The target was the gamma-butyrobetaine hydroxylase-like N-terminal domain-containing protein from Ignavibacteriota.

Target sequence: MKPVKIKVRDKEFLDVTWDNGKLQSIRLSNLRHNCPCAICGAEQEEWGEKYIPLYTREQLTVVKINIVGTYAVSIEWQDGHNTGLYDYEYLYNLFENYPVVNR

Starting minibinder sequence: QSAIDILREIYELLEIKGLDYRSEENVRRFERLSYSFVDKASAKYVRVANAVASILKLVKRLRKEEDEEKRKLAEKLIRRLIEEIRRILEAQ

Predicted structure:
Amino acid sequence: MKPVKIKVRDKEFLDVTWDNGKLQSIRLSNLRHNCPCAICGAEQEEWGEKYIPLYTREQLTVVKINIVGTYAVSIEWQDGHNTGLYDYEYLYNLFENYPVVNR
Amino acid sequence: QSAIDILREIYELLEIKGLDYRSEENVRRFERLSYSFVDKASAKYVRVANAVASILKLVKRLRKEEDEEKRKLAEKLIRRLIEEIRRILEAQ
Repeated sequence: MKPVKIKVRDKEFLDVTWDNGKLQSIRLSNLRHNCPCAICGAEQEEWGEKYIPLYTREQLTVVKINIVGTYAVSIEWQDGHNTGLYDYEYLYNLFENYPVVNR
Repeated sequence: QSAIDILREIYELLEIKGLDYRSEENVRRFERLSYSFVDKASAKYVRVANAVASILKLVKRLRKEEDEEKRKLAEKLIRRLIEEIRRILEAQ
């Protein structure tokens, strides 16, 4: 399953249309909180349950979305963070775990 | 050239030869290898691709970081991530 359309909406959501037609959305704060890069992973392991991120506006502002190889997307955030490779299975599962209630 | 061949070159540079991150030339060489690996990797190797991308970022930080505690933390994380590369290469 591969994305055919990826858009930031209202500076708050990432919307993905998959090649099977499914449309999914996630809040950017949940996308950033679940960045799969090893630096973010290590920070969360070091702090455990006491990890309570307060994200700045720059940390939640998407500058660019890149297709990486045939298997992932990367997100460039305004604070310069760009090391997370969200493979398509991981990204799909994030949407399922953090559903957005839209009207 | 396969993604695993590139990963072996990365491991050789980082661990066997020992990357001198204070050398801009060495960091640029590592950067080129890192981008090539990440581009050629597949979903099977995404975790180690994330490790390679993170090592590159940490190496660039170490060139400019003066706080000893932050430097020690970055170096410790880099070593853990090199171990992940080694484990993947040994499984081949």

All structures and binding outcomes described here were computational predictions, and none was measured experimentally.

## Step 1: A49L/L77A

Binder A49, in helix 3, lightly contacted target Y71 and L85, while binder L77, in helix 4, rested against target I39 and A42. With A49L/L77A, the design ranked lower than the starting sequence, which remained the reference (the best design so far). No reliable binding arrangement was predicted. Crowding at position 49 or lost nonpolar contact at position 77 could have been responsible, but the edits were not separated.

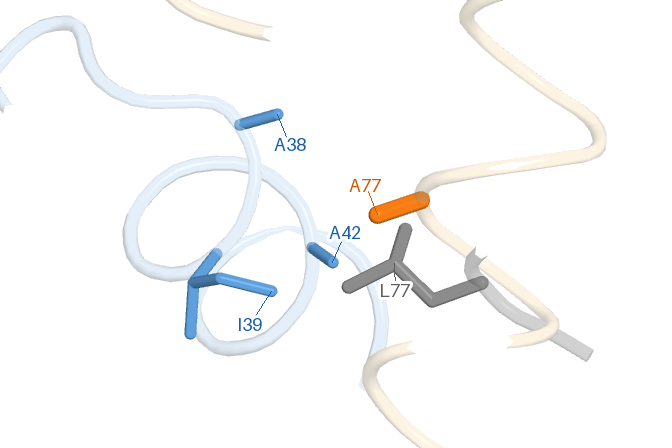
Binder edit L77A near target A38, I39 and A42, with the old side chain in gray, the new one in orange and target residues in blue. Throughout, dashed lines are the polar contacts of just the one model drawn; the description keeps to bonds found in a majority of the models.

## Step 2: A49I

A49I placed a branched side chain where the binder's alanine had grazed target Y71 and L85. The design ranked far worse than the reference and was dropped. It could not be placed on the target with confidence, suggesting that the alanine, despite its light contacts, had little spare room around it.

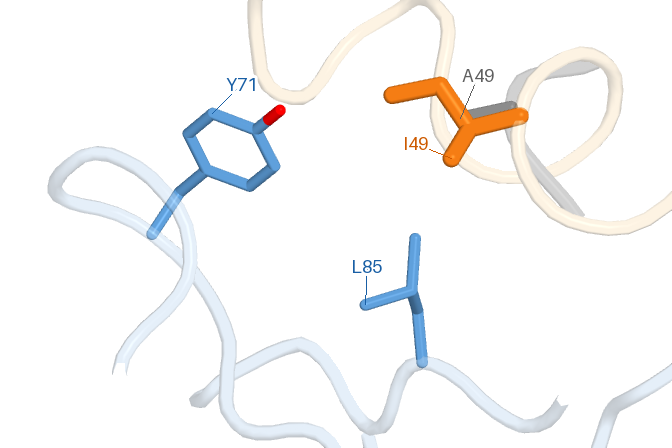
Binder edit A49I beside target Y71 and L85.

## Step 3: N50V/L77I

Binder N50, in helix 3, lay against target C37 and L85 and hydrogen-bonded to the L85 backbone, and binder L77 contacted target I39 and A42. Together, N50V/L77I was expected to hurt, so the reference stood. The modelled complex was too uncertain to supply new contacts. A valine side chain cannot form the asparagine's hydrogen bond, and isoleucine branches differently from leucine, so either edit may have contributed.

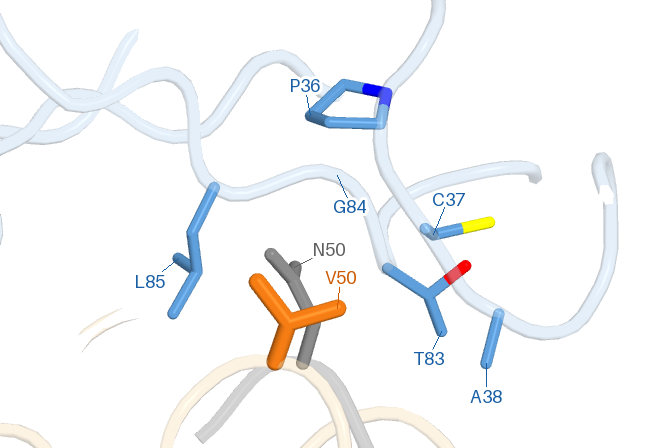
Binder edit N50V among target residues including C37, G84 and L85.

## Step 4: S42D/S54G

S42D altered a binder loop residue that brushed target Y71. S54G removed the side chain of a helix 3 serine that sat against target A38 and I39 and hydrogen-bonded to the A38 backbone. The pair ranked worse and was not kept. No dependable complex emerged. Glycine may have cost both contacts and helix stability, although a penalty from the new charge at position 42 could not be excluded.

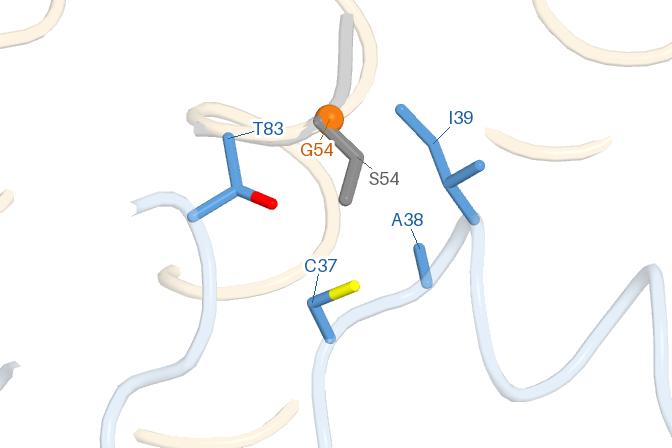
Binder edit S54G with target C37, A38, I39 and T83.

## Step 5: V46Y

Binder V46, in helix 3, was seated against target Y71 and D87. Replacing it with tyrosine produced a design that ranked far lower, leaving the reference unchanged. The binder's position became uncertain, plausibly because a site suited to compact valine could not accommodate an aromatic ring.

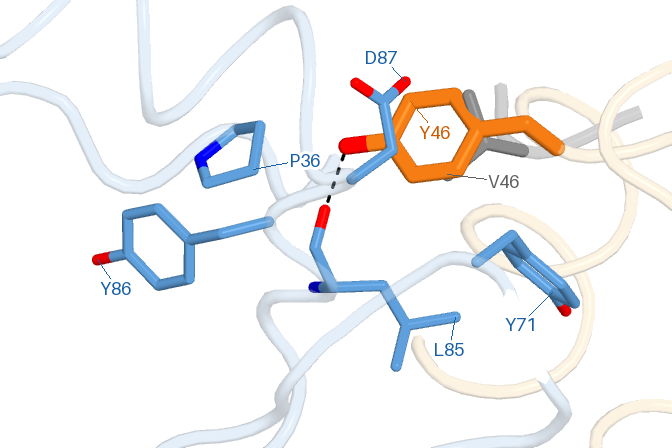
Binder edit V46Y near target residues including Y71, L85 and D87.

## Step 6: V38I/E68P

Binder V38, in helix 2, made a backbone hydrogen bond to target Y71 and contacted target L85, whereas binder E68, in helix 4, had no persistent target contact. V38I/E68P ranked far higher and became the reference.

I38 retained the valine's interactions, and P68 did not engage the target, so the contacts alone did not explain the gain. The larger isoleucine may have filled the space beside target L85 more fully, or proline may have restrained the backbone near the start of helix 4. Neither edit was tested alone.

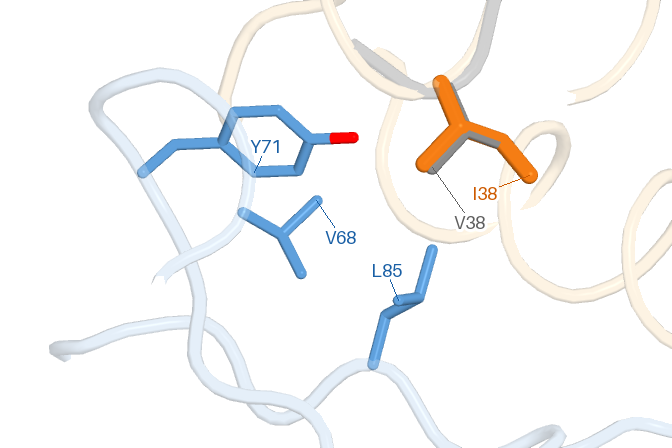
Binder edit V38I with target V68, Y71 and L85.

## Step 7: R80K

In the reference, binder R80 in helix 4 formed a salt bridge with target E45. R80K ranked about the same, and arginine was retained. Lysine formed the same bridge, suggesting that either positively charged side chain could serve here.

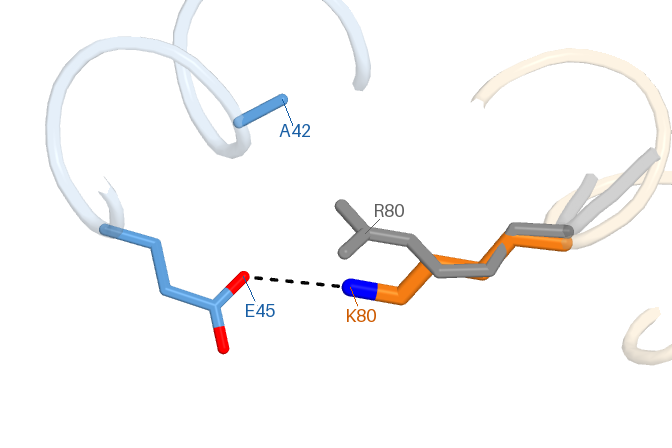
Binder edit R80K near target A42 and E45.

## Step 8: A49M

A49M introduced a flexible, unbranched side chain at the binder alanine that lightly touched target Y71 and L85. It was expected to hurt substantially and was discarded. The prediction gave no trustworthy interface. Since methionine and isoleucine each ranked far below alanine, size seemed a likelier problem than branching, a reading also compatible with the leucine in step 1.

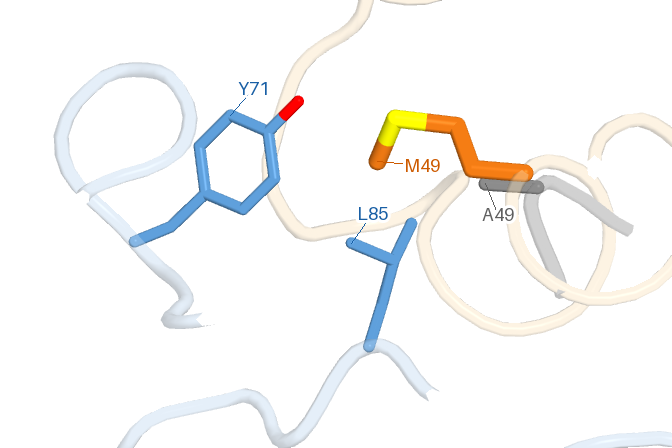
Binder edit A49M beside target Y71 and L85.

## Step 9: G18K

G18K added a charged side chain at a binder loop position that lacked stable contact with the target. The ranking was essentially unchanged, and the edit was not carried forward. Lysine also found no lasting partner, probably because the position lay outside the interface.

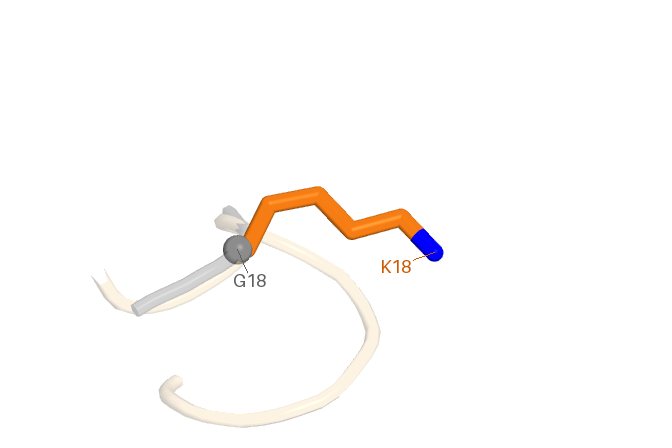
Binder edit G18K, with no target residue close enough to be drawn.

## Step 10: N50V/L77Q

N50V again replaced the binder asparagine that contacted target C37 and L85 and bonded to the L85 backbone. Alongside it, L77Q replaced the binder leucine lying against target I39 and A42. This design ranked far worse than the reference and was set aside. Its binding geometry was unresolved. The combination plausibly mismatched both sites, putting a nonpolar group beside a backbone hydrogen-bonding partner and a polar amide on a nonpolar patch, but the share of each edit was unknown.

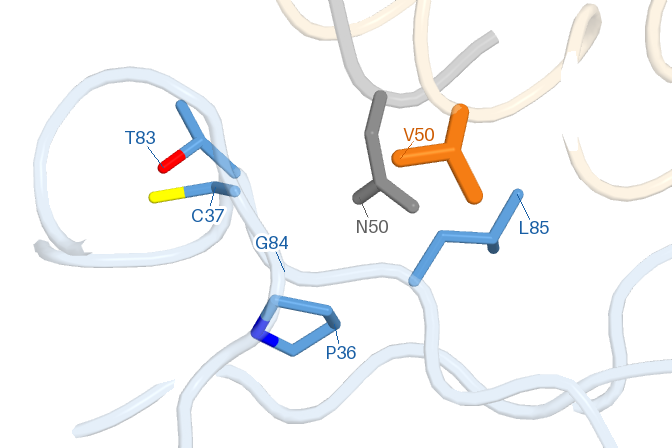
Binder edit N50V with target P36, C37, T83, G84 and L85.

## Step 11: L73K

Binder L73, in helix 4, made no sustained contact with the target. L73K ranked better and joined V38I/E68P in the new reference. The lysine formed a salt bridge with target E46. This probably helped by extending the charge pairing next to the existing bridge between binder R80 and target E45, without giving up an established contact.

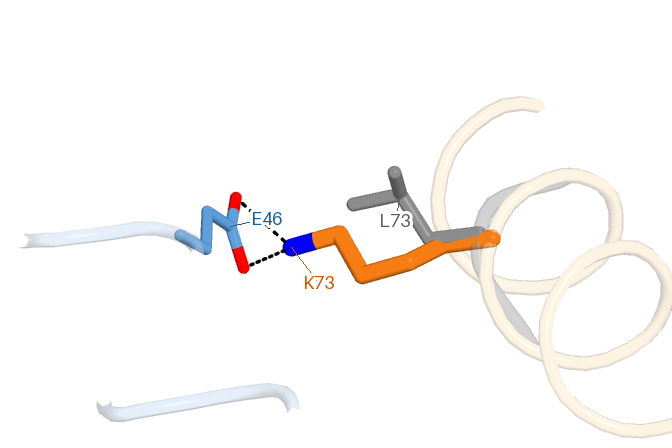
Binder edit L73K beside target E46.

## Step 12: L77R

L77R put a positive charge one helical turn further along the binder, where leucine contacted target I39 and A42. The design ranked far lower, and leucine was kept. Arginine still touched target A42 and gained a salt bridge with target E46, but the contact with I39 disappeared. The new bridge apparently could not compensate for lost hydrophobic packing, perhaps because E46 already had a partner in binder K73.

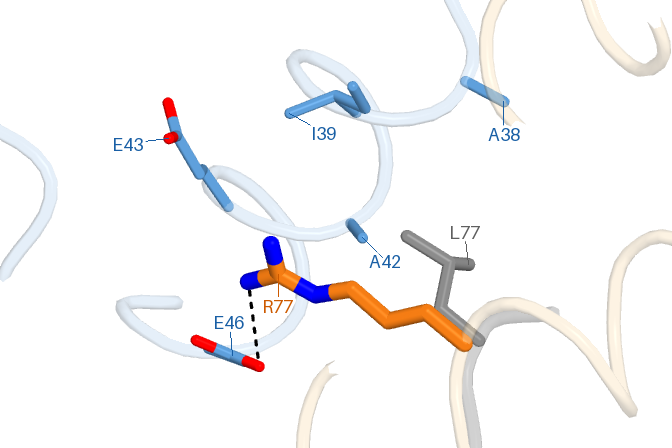
Binder edit L77R near target residues including I39, A42 and E46.

## Step 13: S34A/D39N

Both edits lay in binder helix 2, where S34 had no regular target contact and D39 only skimmed target G69. S34A/D39N ranked about level with the reference and was not adopted. Binder A34 stayed out of contact, while N39 lightly touched target V68 and G69. Both positions appeared to be peripheral.

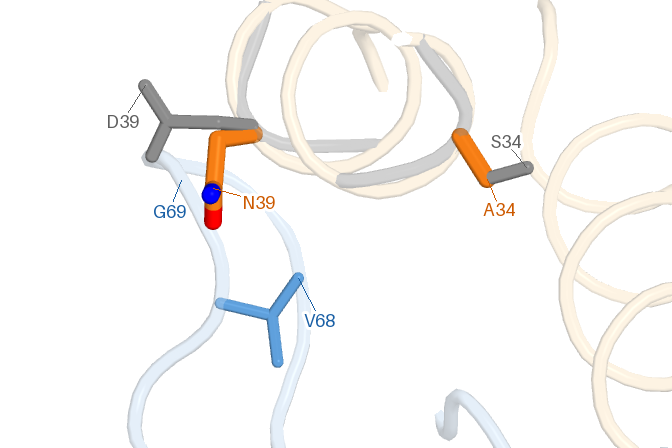
Binder edits S34A/D39N with target V68 and G69.

## Step 14: D39N

D39N alone neutralized the binder aspartate that grazed target G69. It was expected neither to help nor to hurt, and the reference stayed in place. Asparagine again made only marginal contact with target V68 and G69. The charge therefore seemed unimportant, and comparison with step 13 implied that S34A also had little effect.

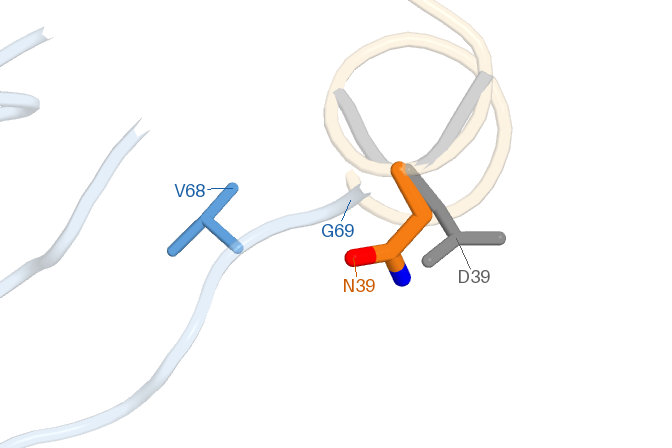
Binder edit D39N beside target V68 and G69.

## Step 15: R47K/I78V

Binder R47 in helix 3 and I78 in helix 4 both lacked consistent target contacts. The conservative pair R47K/I78V ranked much like the reference and was not retained. Neither new residue engaged the target, and their similar chemistry probably left the binder's fold largely undisturbed.

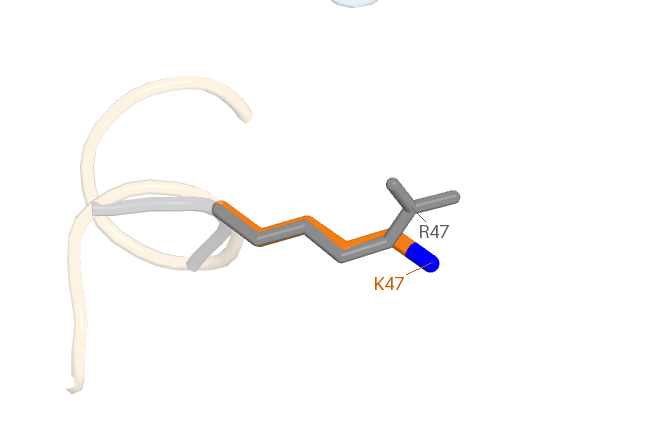
Binder edit R47K, with no target residue near enough to be shown.

## Step 16: S54N

In the reference, binder S54 nestled against target A38 and I39 and hydrogen-bonded to the backbone of each. S54N ranked far worse and was rejected. No well-defined complex was predicted. Asparagine can also form hydrogen bonds, but was probably too large for this close approach. Taken with the glycine-containing design in step 4, the result suggested a need for both small size and a hydroxyl group.

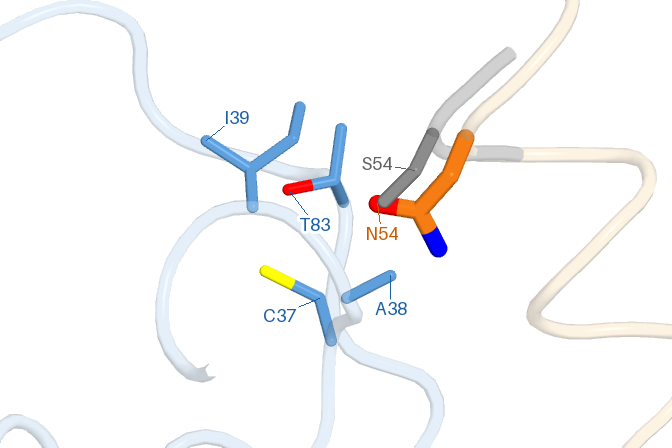
Binder edit S54N with target C37, A38, I39 and T83.

## Final design and target preferences

The best design was the reference from step 11, carrying V38I/E68P/L73K. It ranked far higher than the starting design, and its interface was predicted with confidence.

Final sequence: QSAIDILREIYELLEIKGLDYRSEENVRRFERLSYSFIDKASAKYVRVANAVASILKLVKRLRKEEDPEKRKKAEKLIRRLIEEIRRILEAQ

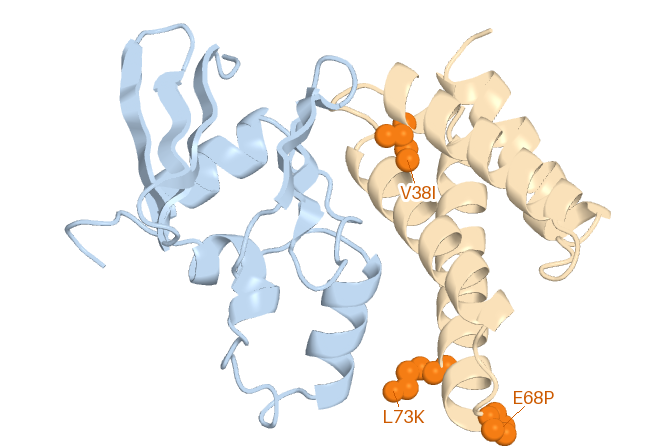
The final complex, with the target in pale blue, the binder in pale orange and side chains differing from the start as orange spheres.

The predictions favored a closely fitted helix 3 with polar side chains directed at the target backbone. Binder N50 bonded to target L85, binder S54 to target A38 and I39, and binder K57 to target G80, with a further hydrogen bond to target N82. Nonpolar side chains flanked these bonds. On one side, binder I38 lay against target L85 and made a backbone hydrogen bond to target Y71, which also contacted the compact binder residues A41 and V46. On the other, binder leucines L58, L77 and L81 covered the patch formed by target A38, I39 and A42. Positions 41, 57, 58 and 81 of the binder were never varied, and I38 was favored only in combination with P68.

Beside the nonpolar patch, the predictions favored positive charge facing the target's glutamates: lysine at binder position 73 for E46, and arginine or lysine at position 80 for E45. They disfavored larger side chains in place of binder V46, A49 and S54, and the exchange of L77's hydrophobic contact for a salt bridge. Every design that replaced binder N50, S54 or L77 ranked lower, although N50 was only ever changed together with L77.